User: How can a small binder cover a helical surface where methionine and aromatic side chains lie between charged patches? My target is a colicin-like pore-forming protein from Escherichia coli, and I have a 69-residue minibinder.

Target sequence: LENAKKSVDVKVTGFPGWRDVQKKLQRQLEAKQAEYSAVENELKNAVSFRDGKAAEVKEAEQKLKEAQDALEKSQIKDAVDTMVGFYQYITEQYGEKYAKIAQDLAEKSKGKKIQGVD

Starting binder: LDELNRALLEAIDRAETTEEAIDTFFAIRRNFLDALDAGAPRAQVRRRRESAYRAIDKILRLIRRDRRS

Expert: It has to fit the nonpolar surface while accommodating the polar groups, here using its second and third helices. All structures and binding effects that follow come from evaluating computed interfaces, not from measurement. Each mutant is compared with the parent sequence, the best design so far.

User: What does alanine 52 to leucine do?

Expert: Ala52, in helix 3, touches target Met83. The modelled interface improves, and the change is kept. Leu52 meets the same methionine, and its longer side chain probably fills that space better.

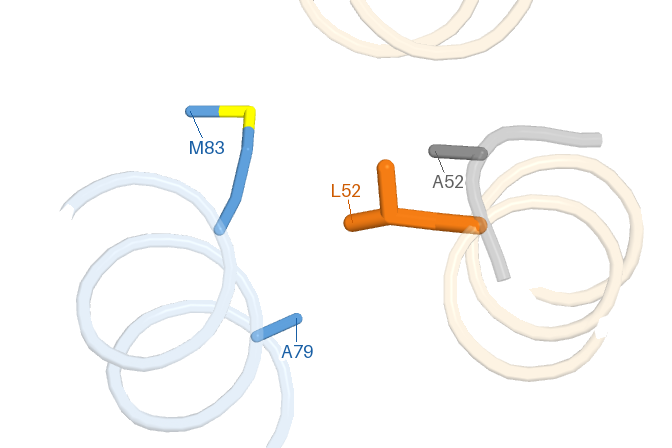
Alanine 52 to leucine beside target Ala79 and Met83, with the old side chain gray, the new orange and target residues blue. Each close-up shows one of several predicted models, with close polar atoms joined by dashes; the description keeps to bonds found in a majority of the models.

User: And arginine 42 to lysine with arginine 49 to glutamate?

Expert: In helix 3, Arg42 forms salt bridges with target Asp69 and Glu72, while Arg49 hydrogen-bonds to target Gln75 and touches Ala79. Predicted affinity falls sharply. No reliable pose emerges; glutamate may be repelled by the acidic patch, but neither change is isolated.

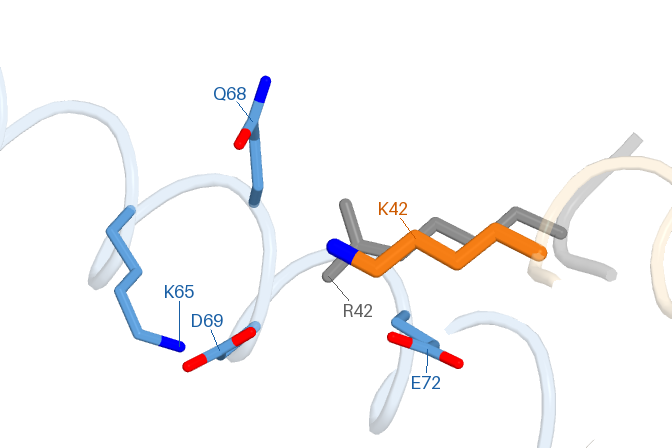
Arginine 42 to lysine near target Lys65, Asp69 and Glu72.

User: What about phenylalanine 32 to tyrosine with leucine 52 to arginine?

Expert: Phe32, in helix 2, rests on target Ala79 and Val80, and Leu52 on target Met83. This mutant is far less likely to bind, by the model. Its placement is uncertain, so a penalty for burying polar groups is only a guess.

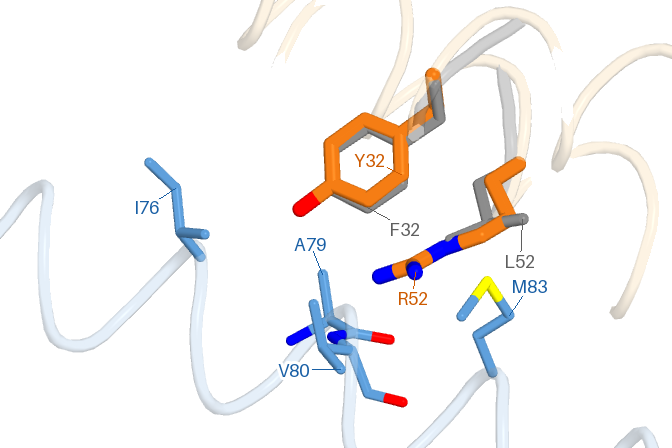
Phenylalanine 32 to tyrosine and leucine 52 to arginine, overlaid on the parent's pose near target Ala79, Val80 and Met83.

User: Arginine 29 to serine?

Expert: Arg29, in helix 2, lies against target Met83 and Tyr87. Predicted binding is improved, so Ser29 joins the parent sequence. It keeps both contacts and hydrogen-bonds to Tyr87. Binder Phe25 and Phe26 now reach target Ile90, suggesting that a small polar residue lets the helix settle closer.

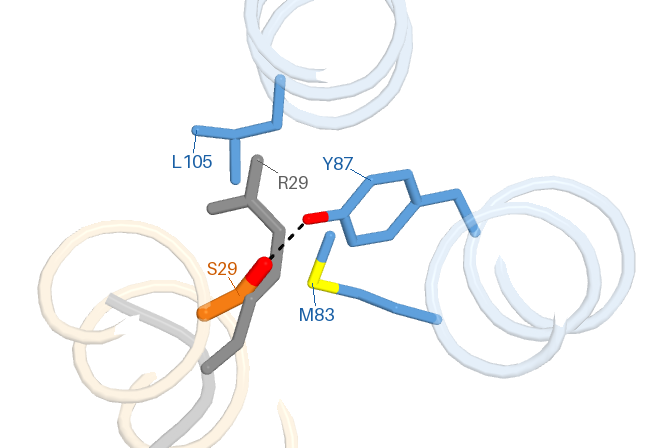
Arginine 29 to serine beside target Met83 and Tyr87.

User: How does arginine 42 to tyrosine fare?

Expert: Arg42 pairs with target Asp69 and Glu72 but also sits near the target's positive Lys65. Predicted binding is essentially unchanged, and arginine stays. Tyrosine touches Glu72 and hydrogen-bonds to target Gln75, perhaps offsetting the lost salt bridges.

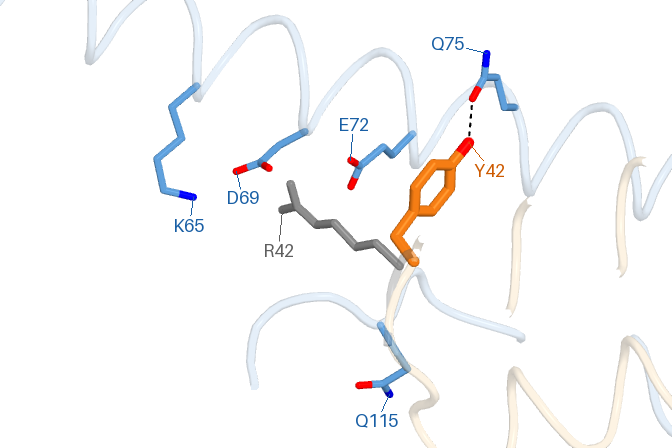
Arginine 42 to tyrosine near target Asp69, Glu72 and Gln75.

User: And arginine 49 to histidine?

Expert: Arg49 contacts target Gln75 and Ala79. The modelled interface deteriorates. Histidine touches both but drops the hydrogen bond to Gln75, and binder Tyr53 shifts its own from the target's Ala79 backbone to Thr82. Arginine's reach seems to matter.

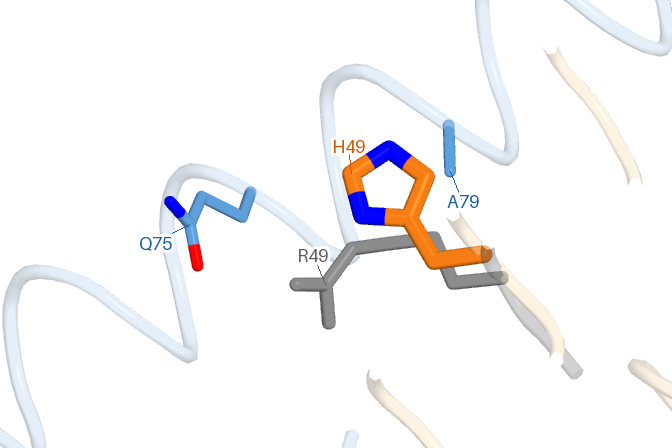
Arginine 49 to histidine beside target Gln75 and Ala79.

User: Phenylalanine 32 to tryptophan?

Expert: Phe32 now sits on target Ala79 and Met83. The mutant is predicted to bind more weakly. Tryptophan adds target Ile76 and Val80, but binder Ser29 loses Met83 and binder Val45 loses Ile76, so the larger ring may crowd its neighbours.

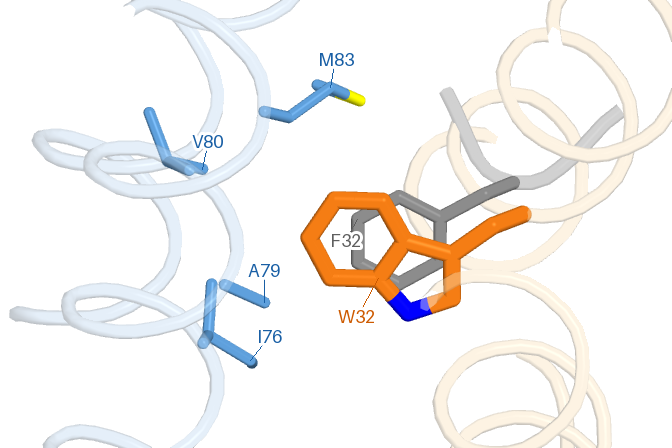
Phenylalanine 32 to tryptophan among target Ile76, Ala79, Val80 and Met83.

User: What happens with arginine 67 to lysine?

Expert: Arg67, late in helix 3, hydrogen-bonds to target Gln93. Predicted affinity holds about level, and the parent sequence stands. Lysine finds no lasting partner, which suggests that this bond contributes little.

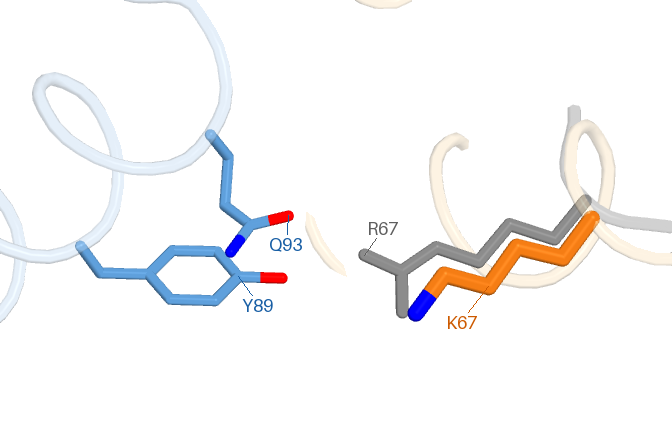
Arginine 67 to lysine near target Tyr89 and Gln93.

User: Glutamate 19 to aspartate with arginine 42 to alanine?

Expert: Glu19, in helix 2, pairs with target Lys97, and Arg42 with target Asp69 and Glu72. Predicted binding is about the same, so neither is adopted. Asp19 keeps the salt bridge and hydrogen-bonds to target Tyr98, while Ala42 only grazes Glu72. The effects may be small or may cancel.

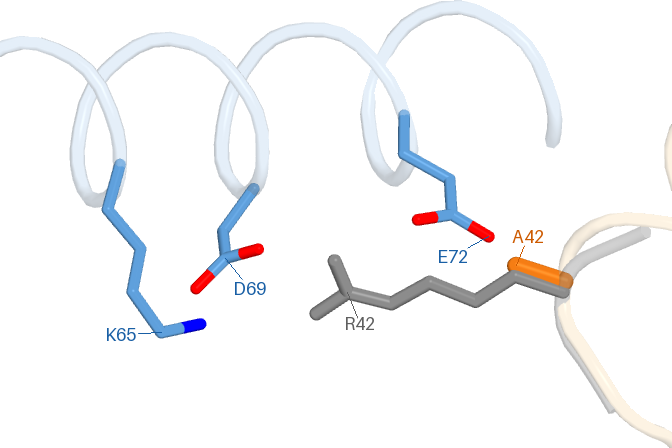
Arginine 42 to alanine near target Lys65, Asp69 and Glu72.

User: And glutamate 19 to aspartate with isoleucine 59 to threonine?

Expert: Glu19 pairs with target Lys97, while Ile59, in helix 3, touches target Phe86. Predicted affinity rises, and both changes carry forward. Asp19 again adds the bond to target Tyr98, Thr59 retains Phe86, and binder Arg67 engages target Gln93 more fully. The added hydrogen bonding may help, but neither change can be credited alone.

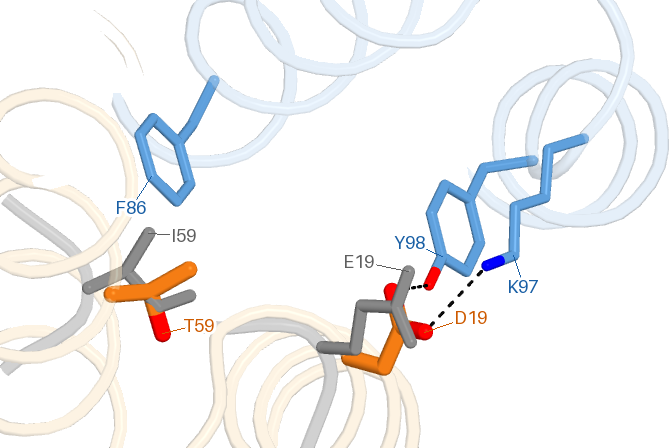
Glutamate 19 to aspartate and isoleucine 59 to threonine with target Phe86, Lys97 and Tyr98.

User: What about leucine 52 to glutamate?

Expert: Leu52 leans on target Met83. The modelled interface is about as good, and leucine remains. Glutamate still touches Met83, while binder Arg49 replaces Arg42 in pairing with target Glu72. Reaching the methionine may count for more than being strictly nonpolar.

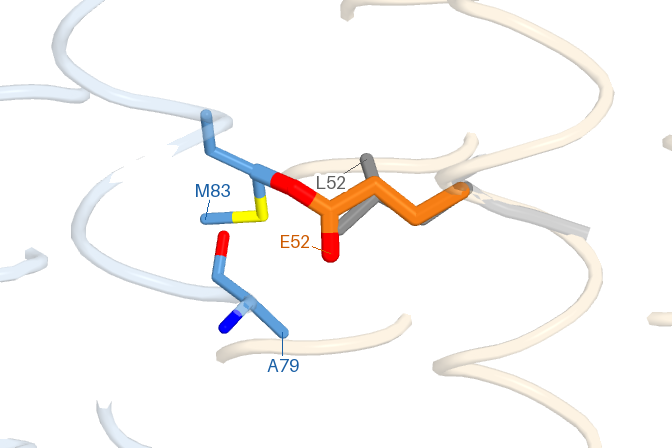
Leucine 52 to glutamate beside target Ala79 and Met83.

User: Aspartate 37 to histidine?

Expert: Asp37, in helix 2, forms salt bridges with target Lys108 and Lys112. Predicted binding hardly moves, so aspartate stays. Histidine hydrogen-bonds to the Lys108 backbone and touches target Ile114, apparently an even trade.

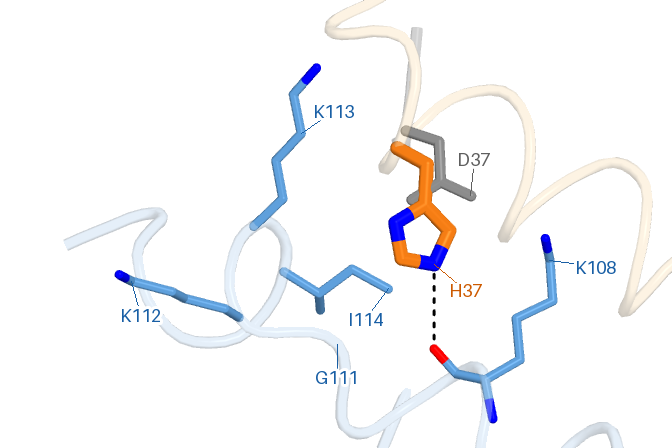
Aspartate 37 to histidine near target Lys108, Lys112 and Ile114.

User: How about isoleucine 22 to phenylalanine with arginine 64 to valine?

Expert: Ile22, in helix 2, nestles among target Ile90, Tyr94 and Tyr98; Arg64, in helix 3, just brushes target Tyr89. Predicted binding is reduced. Phe22 keeps those partners, Val64 has no stable one, and binder Leu60 and Ile63 lose Tyr89. The ring may be too bulky, though either change could be responsible.

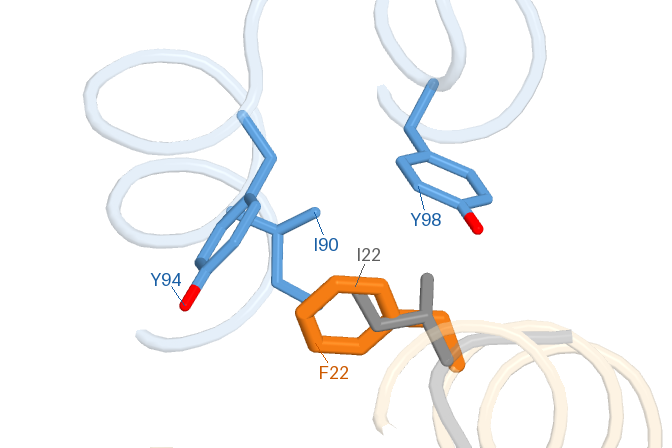
Isoleucine 22 to phenylalanine among target Ile90, Tyr94 and Tyr98.

User: Isoleucine 63 to phenylalanine?

Expert: Ile63, in helix 3, meets target Tyr89 and Tyr94. By the model, this mutant is less likely to bind. The ring also reaches target Phe86, but binder Arg67 loses part of its contact with target Gln93, possibly because the bulk displaces the helix end.

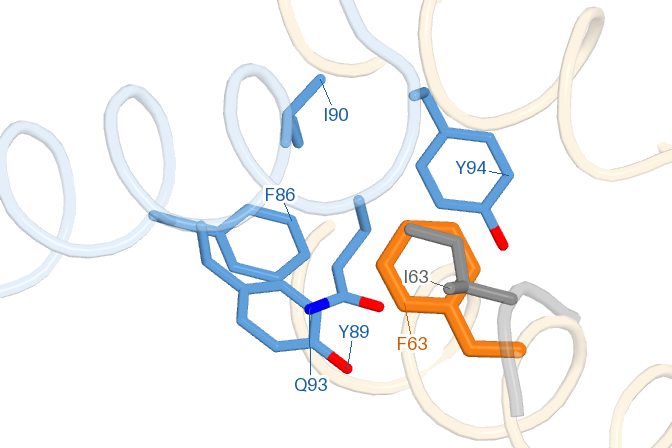
Isoleucine 63 to phenylalanine near target Phe86, Tyr89, Gln93 and Tyr94.

User: What does serine 29 to isoleucine do?

Expert: Ser29 touches target Met83 and hydrogen-bonds to Tyr87. The modelled interface deteriorates greatly. Isoleucine contacts target Met83 and Leu105 without that bond, and binder Phe26 loses target Tyr87, Ile90 and Ala102. A branched side chain probably wedges the surfaces apart.

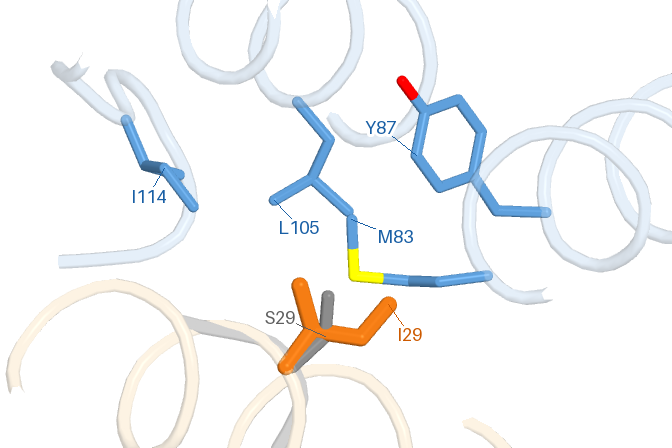
Serine 29 to isoleucine beside target Met83, Tyr87 and Leu105.

User: And aspartate 66 to asparagine?

Expert: Asp66, in helix 3, scarcely reaches target Tyr94. Predicted affinity is much the same, and the change is not kept. Asparagine makes no persistent contact, consistent with a peripheral position.

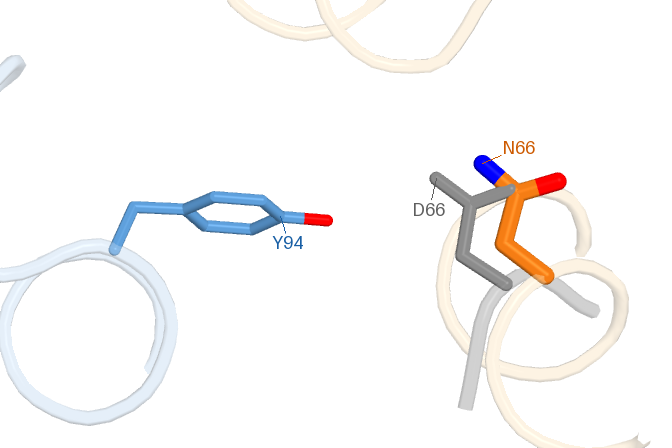
Aspartate 66 to asparagine near target Tyr94.

User: Isoleucine 22 to valine with arginine 49 to alanine?

Expert: Ile22 contacts target Ile90, Tyr94 and Tyr98, and Arg49 contacts target Gln75 and Ala79. The mutant is predicted to bind far more weakly. Valine loses Tyr94, while alanine gives up Gln75 and only skims Ala79. Shortening both plausibly loosens two separate regions, in unknown proportions.

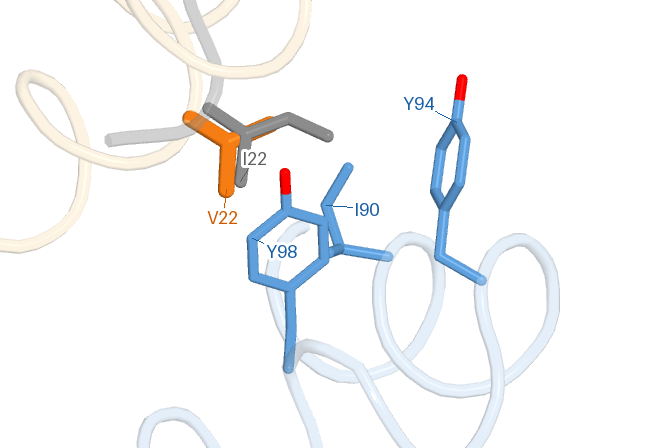
Isoleucine 22 to valine among target Ile90, Tyr94 and Tyr98.

User: What about aspartate 34 to proline?

Expert: Asp34, in helix 2, forms a salt bridge with target Lys108. Predicted affinity falls. Proline has no consistent target contact, and binder Asp37 also loses its bridge to Lys108. Lacking a backbone amide hydrogen, proline may distort the helix as well.

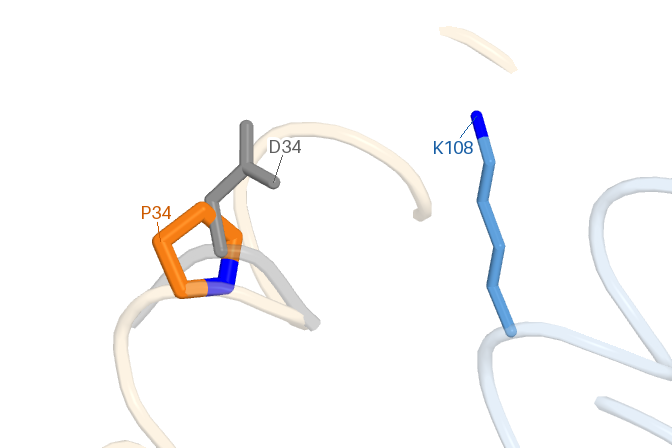
Aspartate 34 to proline near target Lys108.

User: Which design is best overall?

Expert: The one carrying Asp19, Ser29, Leu52 and Thr59. It is predicted to bind far more tightly than the start, with a confidently modelled interface.

Final binder: LDELNRALLEAIDRAETTDEAIDTFFAISRNFLDALDAGAPRAQVRRRRESLYRAIDKTLRLIRRDRRS

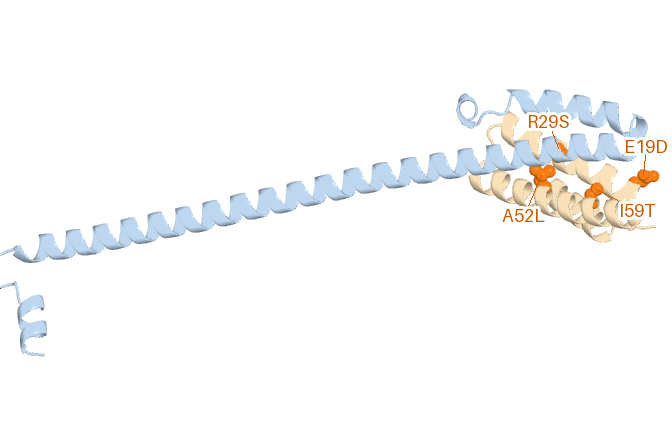
The final complex, with the target pale blue, the binder pale orange and side chains that differ from the start as orange spheres.

User: So what does this target want from a binder?

Expert: The predictions favor a closely fitted nonpolar core. Binder Ile22, Phe25 and Phe26 cover the region around target Tyr87, Ile90 and Tyr98, while binder Ile56, Leu60 and Ile63 line target Phe86 and Tyr89. Near target Met83, they favor a small hydrogen-bonding residue at binder position 29 and more reach than alanine at 52. They also favor arginine at 49, facing target Gln75, and Asp19 together with Thr59.

Binder positions 37, 42, 66 and 67 appear more tolerant. The predictions argue against larger aromatic side chains at 32 and 63, isoleucine at 29 and proline at 34. Replacing Ile22 also looks risky, though that evidence comes only from paired changes.